The target was a putative pre-16S rRNA nuclease from Campylobacterales.

Target sequence: MKTLALDIGLKRIGLALCINKTIAMPLDAVIRKNRNQAANEIRKYIKEYDINTLVVGIPIGGSGEDEMCKRIKHFVSLLEFDKEIFFVDESFSSKKAQEFKIANLKKKDGKLDSLAAYLILKDFYGLI

Starting minibinder sequence: DDDDIDAFFDGLQAFLDQQNGDGDPDSPAYQSFATARATYSFARDFWNQRDALRQLAKDDPKLFRRLVRLFLSDMEYLLENLYDALEALQ

Structure prediction before any mutation:
């Protein structure tokens, strides 16, 4: 059983893998040059890792929430993923998320985006 | 051991808090340190899952080797950010 978590932003998509609900791992992020390129790269991850579940972070609260949720769901539809997809609130907090303190970090190489996806995935499966 | 590493990061955090008394959490030193600390927290999680990783090495050695390569790349990233933070604190 393999889960791919997505933290979909405007310019970057953070990625994380979970195996058998036990091993979680951040992956290399996808830099969005255009929607087709980004979707193709994620479909490659889905095939490469034999992914059978998606966990996708969505923002809740604040102005523009509905528009961003619509953009995220539209992008996910481009993945043509026909197995289970979970949309989860990415604004949660936990001890691990607070320890990482990544919400205010500004590095743009995608590593922090993938750590965010990693934290979403750990919370989704109740991993410490 | 983990307690020594935690004390190291706590000490650096306290020092950065004093420097950021100027109120700039966006400073390069703060950003590099916080990035290194986040990556170290992942490294601890990876080690704490070593029994599951040991089983994966038996069940799917190709995937295990891929995860180890990703882990080593993340450790390189940790070191780069830690060196950047220490250099900026000169």
């Amino acid at each position: 059983m393999k889960t791919l978590a997505l933290d979909i932003g405007l310019k970057r998509i953070g990625l994380a893998l979970c195996i058998n609900k036990t091993i979680a791992m951040p992956l290399d992020a996808v830099i969005r040059k255009n929607r087709n390129q980004a979707a193709n790269e994620i479909r490659k991850y889905i095939k490469e890792y034999d992914i059978n579940t998606l966990v996708v972070g969505i923002p809740i609260g604040g102005s523009g929430e509905d528009e961003m949720c619509k953009r995220i769901k539209h992008f996910v539809s481009l993945l043509e993923f026909d197995k289970e997809i979970f949309f989860v609130d990415e604004s949660f907090s936990s001890k691990k998320a607070q320890e990482f303190k990544i919400a205010n970090l500004k590095k743009k190489d995608g590593k922090l985006d993938s750590l965010a996806a990693y934290l979403i995935l750990k919370d989704f499966y109740g991993l410490i | 051991d983990d307690d020594d590493i935690d004390a190291f990061f706590d000490g650096l955090q306290a020092f950065l808090d004093q420097q950021n008394g100027d109120g700039d959490p966006d400073s390069p030193a703060y950003q590099s340190f916080a990035t290194a600390r986040a990556t170290y927290s992942f490294a601890r999680d990876f080690w704490n899952q070593r029994d599951a990783l040991r089983q994966l090495a038996k069940d799917d050695p190709k995937l295990f080797r891929r995860l180890v390569r990703l882990f080593l790349s993340d450790m390189e990233y940790l070191l780069e950010n830690l060196y950047d933070a220490l250099e900026a604190l000169q």

Nothing was measured in the lab; all structures and outcomes were computed predictions.

Trial 1 introduced Q31→N and S41→K, and the binder bearing them was predicted to perform like the baseline, the best design so far, which was still the starting sequence. Binder Q31 had hydrogen-bonded to the backbone of target N104 and K106 and rested against L105, whereas the shorter asparagine only grazed that loop. Binder K41 kept the serine's contact with target F100 and added a salt bridge to E99. A loss and a gain may have cancelled, and neither mutation was kept.

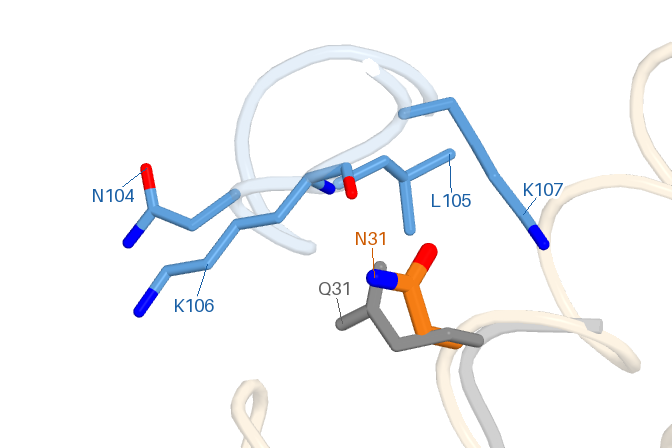
Binder Q31→N beside target N104, L105, K106 and K107, with the old side chain gray, the new one orange and target residues blue. These views use one predicted model apiece and draw its polar contacts as dashes; only those that persist from model to model count as bonds in the text.

In trial 2, with Q31→D and L56→V introduced, the predicted affinity fell. Binder D31 touched target K106 but lacked the glutamine's backbone hydrogen bonds. On the same helix, V56 hardly reached target I23, which the leucine had pressed against. Both side chains had become shorter, so either could have caused the drop. The baseline stayed.

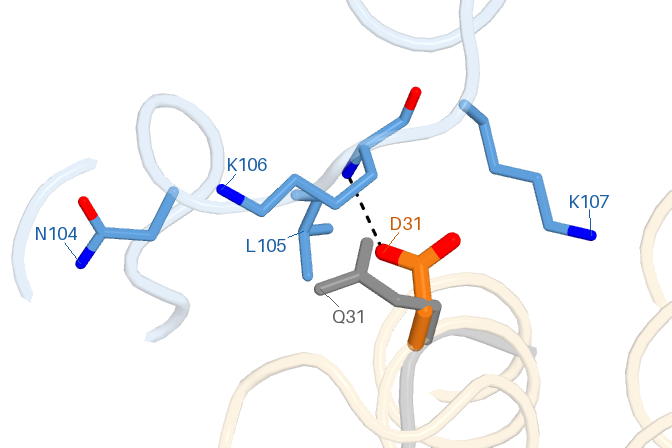
Binder Q31→D beside target N104, L105, K106 and K107.

In trial 3, the L63→R variant's predicted binding fell far below the baseline's. On the binder's third helix, L63 had nestled against target I19 and Y49. The arginine still met I19 but lost Y49 and brought its positive charge close to target K2. Repulsion and the loss of a hydrophobic fit probably both contributed, and the leucine was retained.

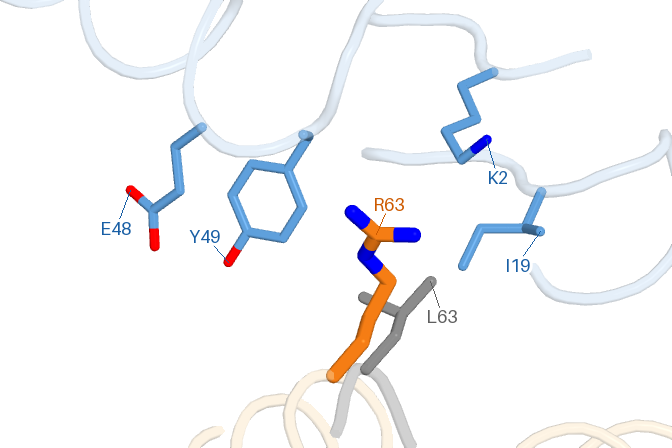
Binder L63→R among target K2, I19, E48 and Y49.

Trial 4 paired L56→S with F71→L, which was predicted to leave a far poorer binder than the baseline. Binder L56 had covered target I23, while F71 had only brushed M25. The variant could not be placed reliably on the target, so no new contacts could be read. Removing hydrophobic bulk might have weakened the interface or the binder's own core. Both mutations were dropped.

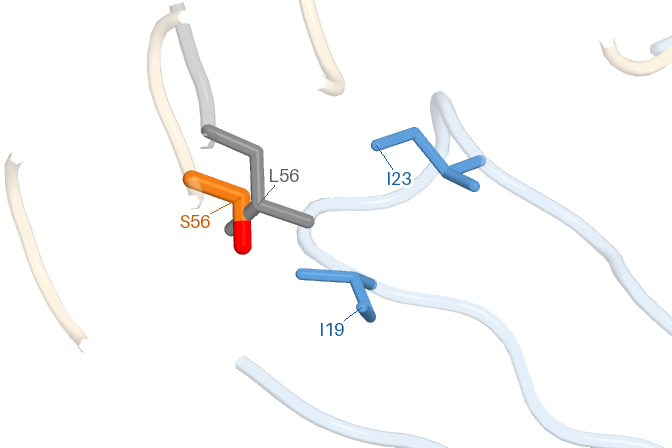
Binder L56→S near target I19 and I23.

Trial 5 tested L67→Y, and the predicted verdict was destabilizing for binding. Binder L67 had lain against M25 on a target strand. The tyrosine reached both M25 and I23, and binder L56 gained contact with target I19, but binder F46 lost its hold on M25. The larger ring may have crowded a patch that was already well filled, so L67 stayed.

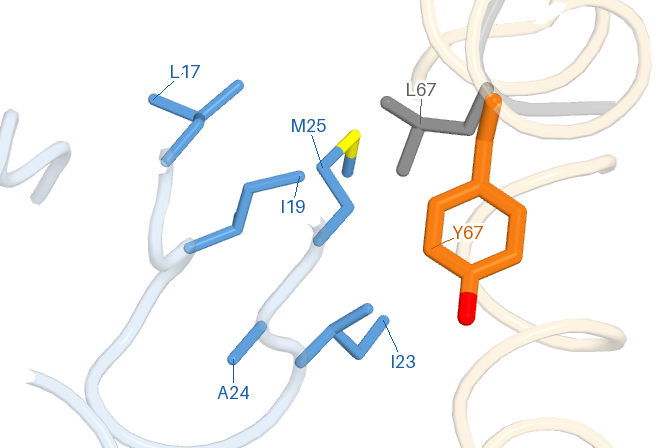
Binder L67→Y near target L17, I19, I23, A24 and M25.

In trial 6, the binder bearing A52→S performed about like the baseline in the prediction. Alanine and serine both sat against target I23, although binder D45 no longer leaned on target Y118. The added hydroxyl seemed to be tolerated here without offering anything, and it was not carried forward.

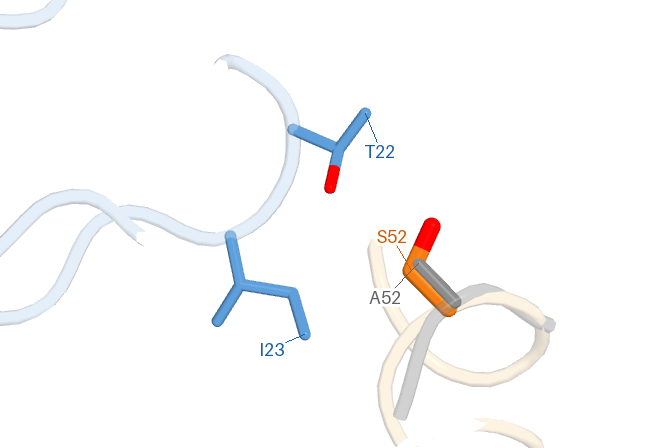
Binder A52→S beside target T22 and I23.

With F46→Y introduced in trial 7, the computed affinity fell. Either ring on the binder's second helix lay against target M25, so the contacts did not explain the loss. One possibility was that the hydroxyl entered a nonpolar environment without a hydrogen-bond partner. The phenylalanine remained.

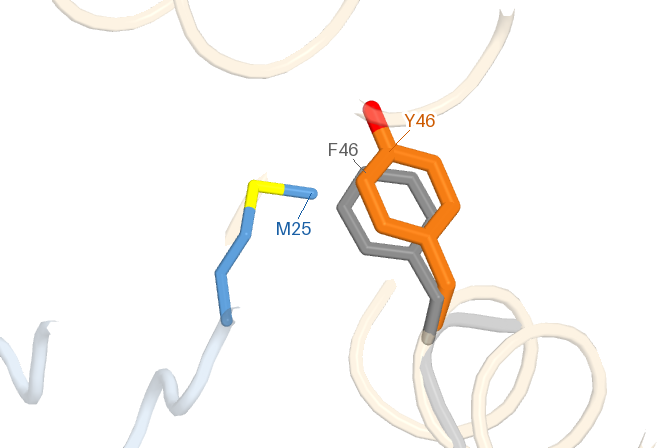
Binder F46→Y beside target M25.

In trial 8, the variant with A38→Y and F71→L underperformed the baseline by a wide margin in predicted binding. Binder A38 had fitted against target F100, while the tyrosine met I102 and L115 instead. Binder L71, like the phenylalanine, only skimmed target M25. Elsewhere, binder F42, D45 and Y77 lost packing against target M25, Y118 and K111, respectively. The bulky tyrosine might have shifted the helices, but F71→L had also been part of the large drop in trial 4, so the blame could not be assigned. Neither was kept.

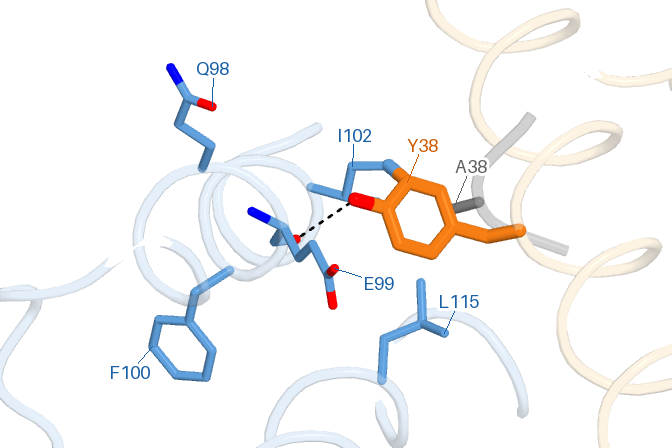
Binder A38→Y among target Q98, E99, F100, I102 and L115.

Trial 9 combined Q31→N with L70→I, which was predicted to give a poorer binder than the baseline. Binder N31 again gave up the hydrogen bonds to the backbone of target N104 and K106. Binder I70 touched target M25 as the leucine had, though β-branched residues suit helices less well. The cost could have come from the isoleucine, or from N31 without K41 to offset it. The baseline was unchanged.

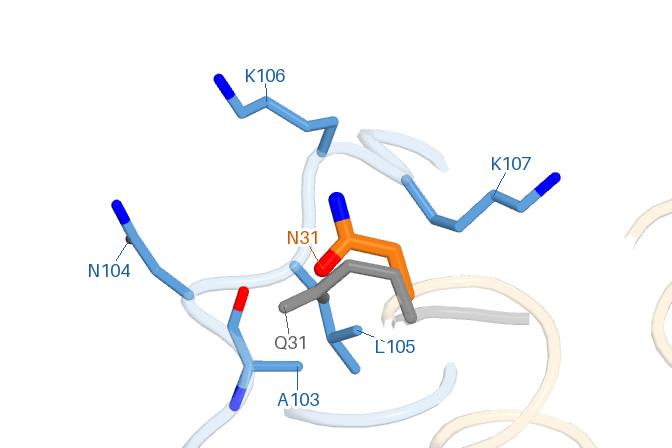
Binder Q31→N beside target A103, N104, L105, K106 and K107.

Trial 10 made the mutation D74→Y, with a predicted verdict of stabilizing for binding. On the binder's third helix, D74 had formed a salt bridge with target K111. The tyrosine instead settled against P26, K111 and L115 and hydrogen-bonded to the backbone of L27. Binder L70 also gained contact with target L27, while R66 lost its packing against target E48. A ring covering nonpolar surface, anchored by its hydroxyl, was apparently worth more than the charge pair. This variant became the baseline.

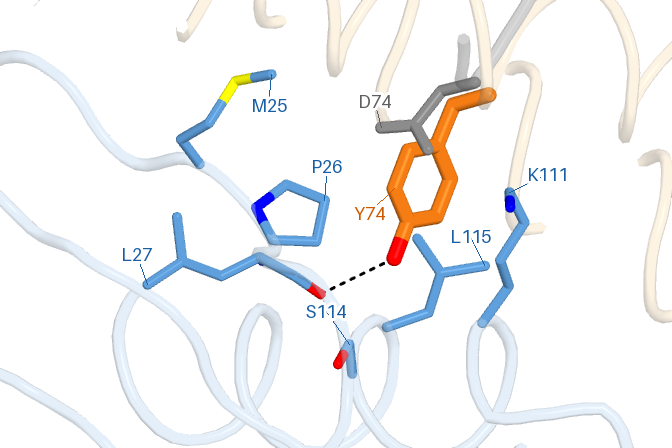
Binder D74→Y among target M25, P26, L27, K111, S114 and L115.

In trial 11, the binder bearing S32→W and Y77→L was predicted to underperform the new baseline. Binder S32 had hydrogen-bonded to target K107, but the tryptophan found no lasting partner. Binder L77 kept the tyrosine's contact with target K111 while losing its packing and hydrogen bond with D109. Binder T35 and N81 also let go of K107. The grip on this target loop appeared to loosen, through either mutation or both, and they were discarded.

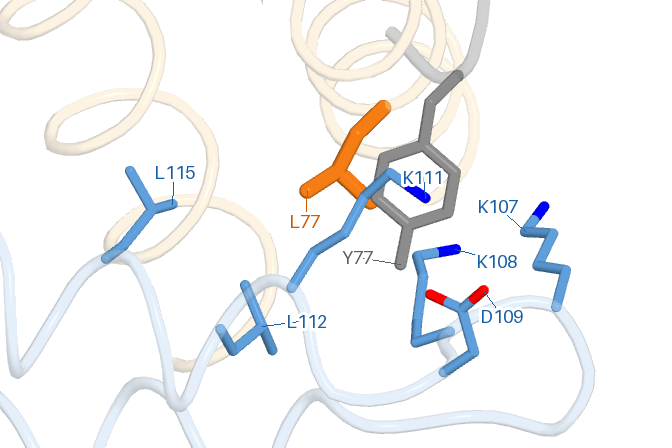
Binder Y77→L near target K107, K108, D109, K111, L112 and L115.

With R66→L and Y77→D introduced in trial 12, the predicted affinity fell steeply. Binder L66 still touched target Y49 but lost the arginine's hydrogen bond to it and its salt bridge to E48. Binder D77 formed a salt bridge with target K111, yet put a negative charge beside target D109, the tyrosine's former partner. New polar links from binder S73 and E80 to target K111 and K107 did not rescue the variant. Repulsion and lost anchors were both plausible causes, and the baseline stood.

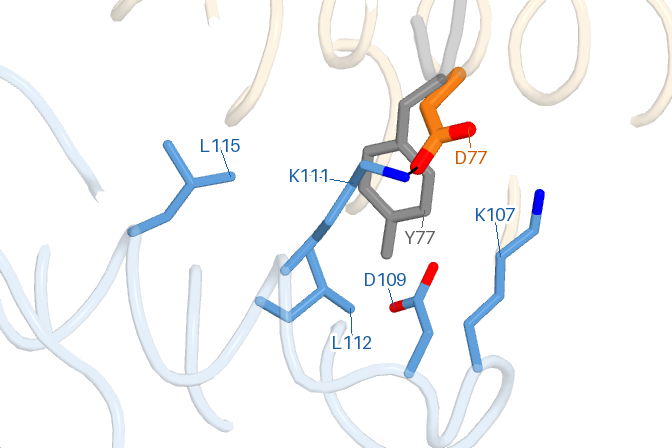
Binder Y77→D near target K107, D109, K111, L112 and L115.

In trial 13, the Q49→M variant's modelled binding outperformed the baseline's. On the binder's second helix, Q49 had touched target I23 and hydrogen-bonded to the backbone of A24. The methionine gave up that bond and lay along both residues. A flexible nonpolar side chain probably suited this hydrophobic strand better than an amide, even though binder L70 lost contact with target M25. M49 joined Y74 in the baseline.

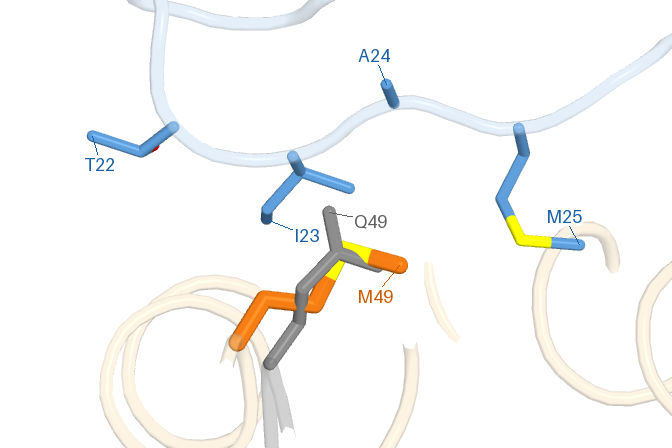
Binder Q49→M beside target T22, I23, A24 and M25.

Against that baseline, D45→G in trial 14 was predicted to leave a poorer binder. Binder D45 had formed salt bridges with target K96 and K122, whereas the glycine made only slight contact with Y118. Binder Y74 also lost its hydrogen bond to the backbone of target L27. The missing charge was a likely cause, perhaps compounded by glycine's tendency to loosen a helix. D45 was retained.

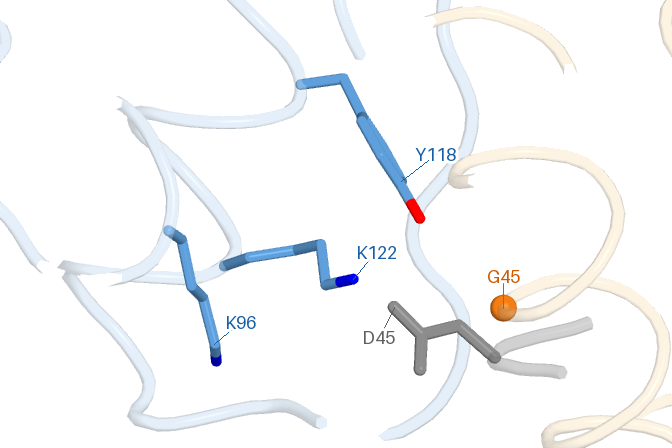
Binder D45→G near target K96, Y118 and K122.

Trial 15 tested L70→W, and the computed verdict was destabilizing for binding. Binder L70 had rested on target L27. The tryptophan spread across M25, L27 and D28, and binder T35 gained contact with target L112. The broader contact gave no clear reason for the loss, though the large ring may have fitted awkwardly. L70 stayed.

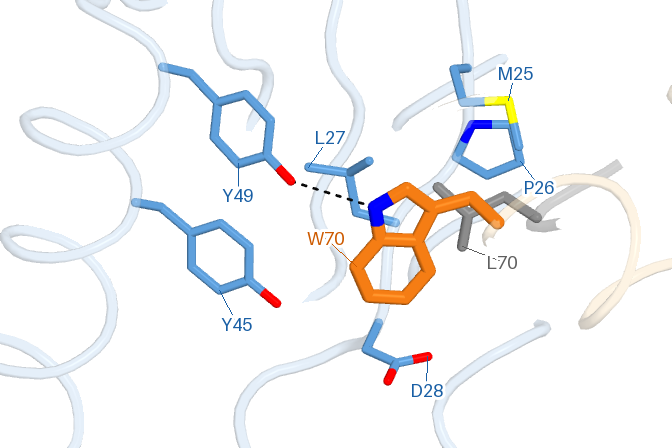
Binder L70→W among target M25, P26, L27, D28, Y45 and Y49.

In trial 16, the binder bearing A38→Q was predicted to perform like the baseline. The glutamine exchanged the alanine's contact with target F100 for a hydrogen bond to the backbone of E99. The trade looked about even, showing that the position could accept a longer, flexible side chain. The mutation was not adopted.

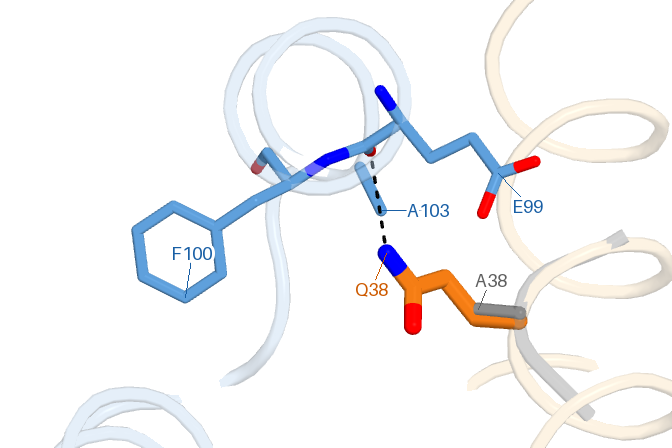
Binder A38→Q near target E99, F100 and A103.

With Q19→F and Y40→V introduced in trial 17, the predicted affinity rose. Neither binder position, 19 in a loop or 40 on the second helix, held a consistent target contact before or after. The only new interaction was an unfavorable approach of binder D17 to the like-charged target E99, so the contacts did not explain the gain. An effect on the binder's own shape was possible. Both mutations entered the baseline together.

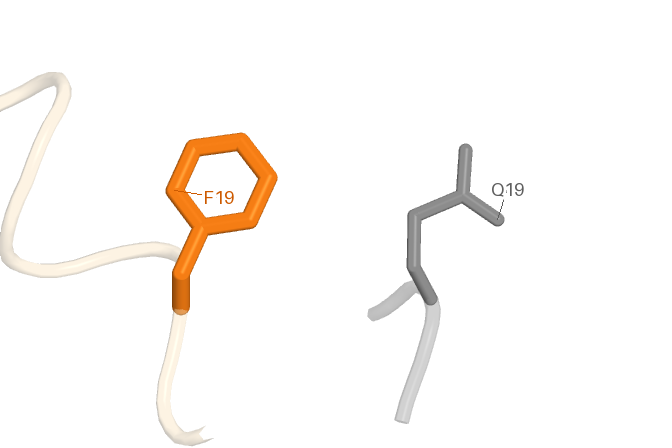
Binder Q19→F, with the old binder laid onto the new pose and no target residue close enough to be drawn.

Trial 18 returned to A52→S, and this variant's predicted binding fell below the baseline's. The serine again touched target I23, as the alanine did. Farther away, binder Y30 and Q31 lost their hold on target I102, and D45 lost its salt bridge to K96, while binder Q31, T35 and F42 gained contacts with target K106, L112 and M25, respectively. Since the same mutation had been neutral in trial 6, its effect seemed to depend on the surrounding design. A52 was kept.

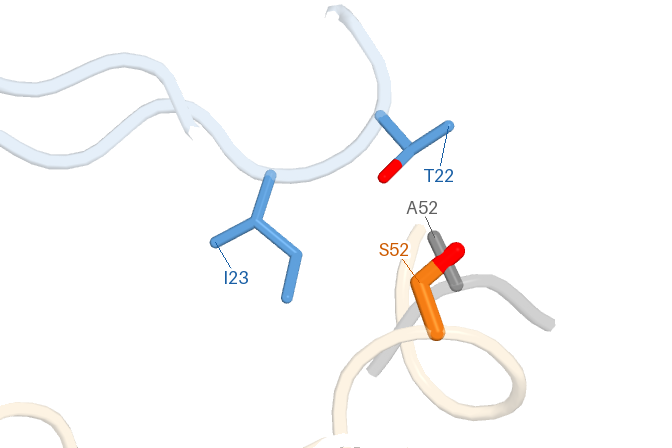
Binder A52→S next to target T22 and I23.

The best design overall came from trial 17 and carried Q19→F, Y40→V, Q49→M and D74→Y. It was predicted to bind far better than the start, with a confidently modelled interface.

Final sequence: DDDDIDAFFDGLQAFLDQFNGDGDPDSPAYQSFATARATVSFARDFWNMRDALRQLAKDDPKLFRRLVRLFLSYMEYLLENLYDALEALQ

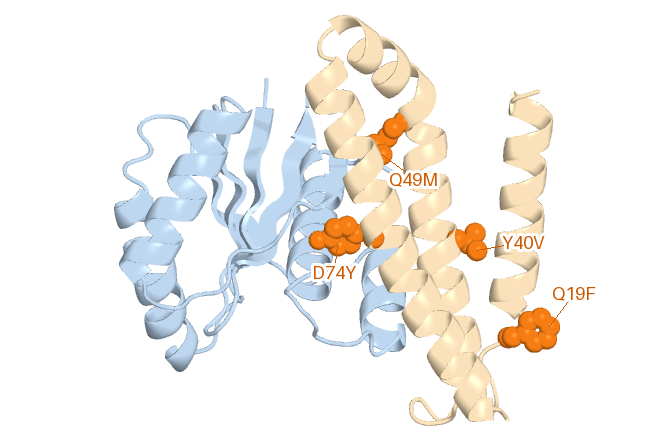
The final complex, with the target pale blue, the binder pale orange and side chains that differ from the start shown as orange spheres.

The predictions favored a close-fitting nonpolar face over target I19, I23, A24 and M25, supplied by binder F46, M49, A52, L53, L56, L63, L67, L70 and F71. Next to it, they favored a tyrosine at binder position 74, covering target P26, K111 and L115 and bonding to the L27 backbone. Binder F42 and Y77 added further aromatic cover on L115.

Around this center, the predictions favored an acidic binder residue at 45, between target K96 and K122. They also supported keeping binder Q31 and Y77, which hydrogen-bonded to the target's I102 and K106 backbone in the final model, and R66 against target Y49, although these three were only ever mutated in pairs. Binder F19 and V40 helped as a pair, for reasons the interface did not reveal.

The predictions disfavored a positive charge at binder position 63 near target K2, glycine at 45, an added hydroxyl at 46, and larger rings at 67 or 70. Less certainly, they disfavored smaller side chains at 56 or 71, tyrosine at 38, serine at 52 and a negative charge at 77 near target D109. Touching more of the target did not by itself improve predicted binding; the clearest gains came from replacing polar residues with side chains that matched its nonpolar surface.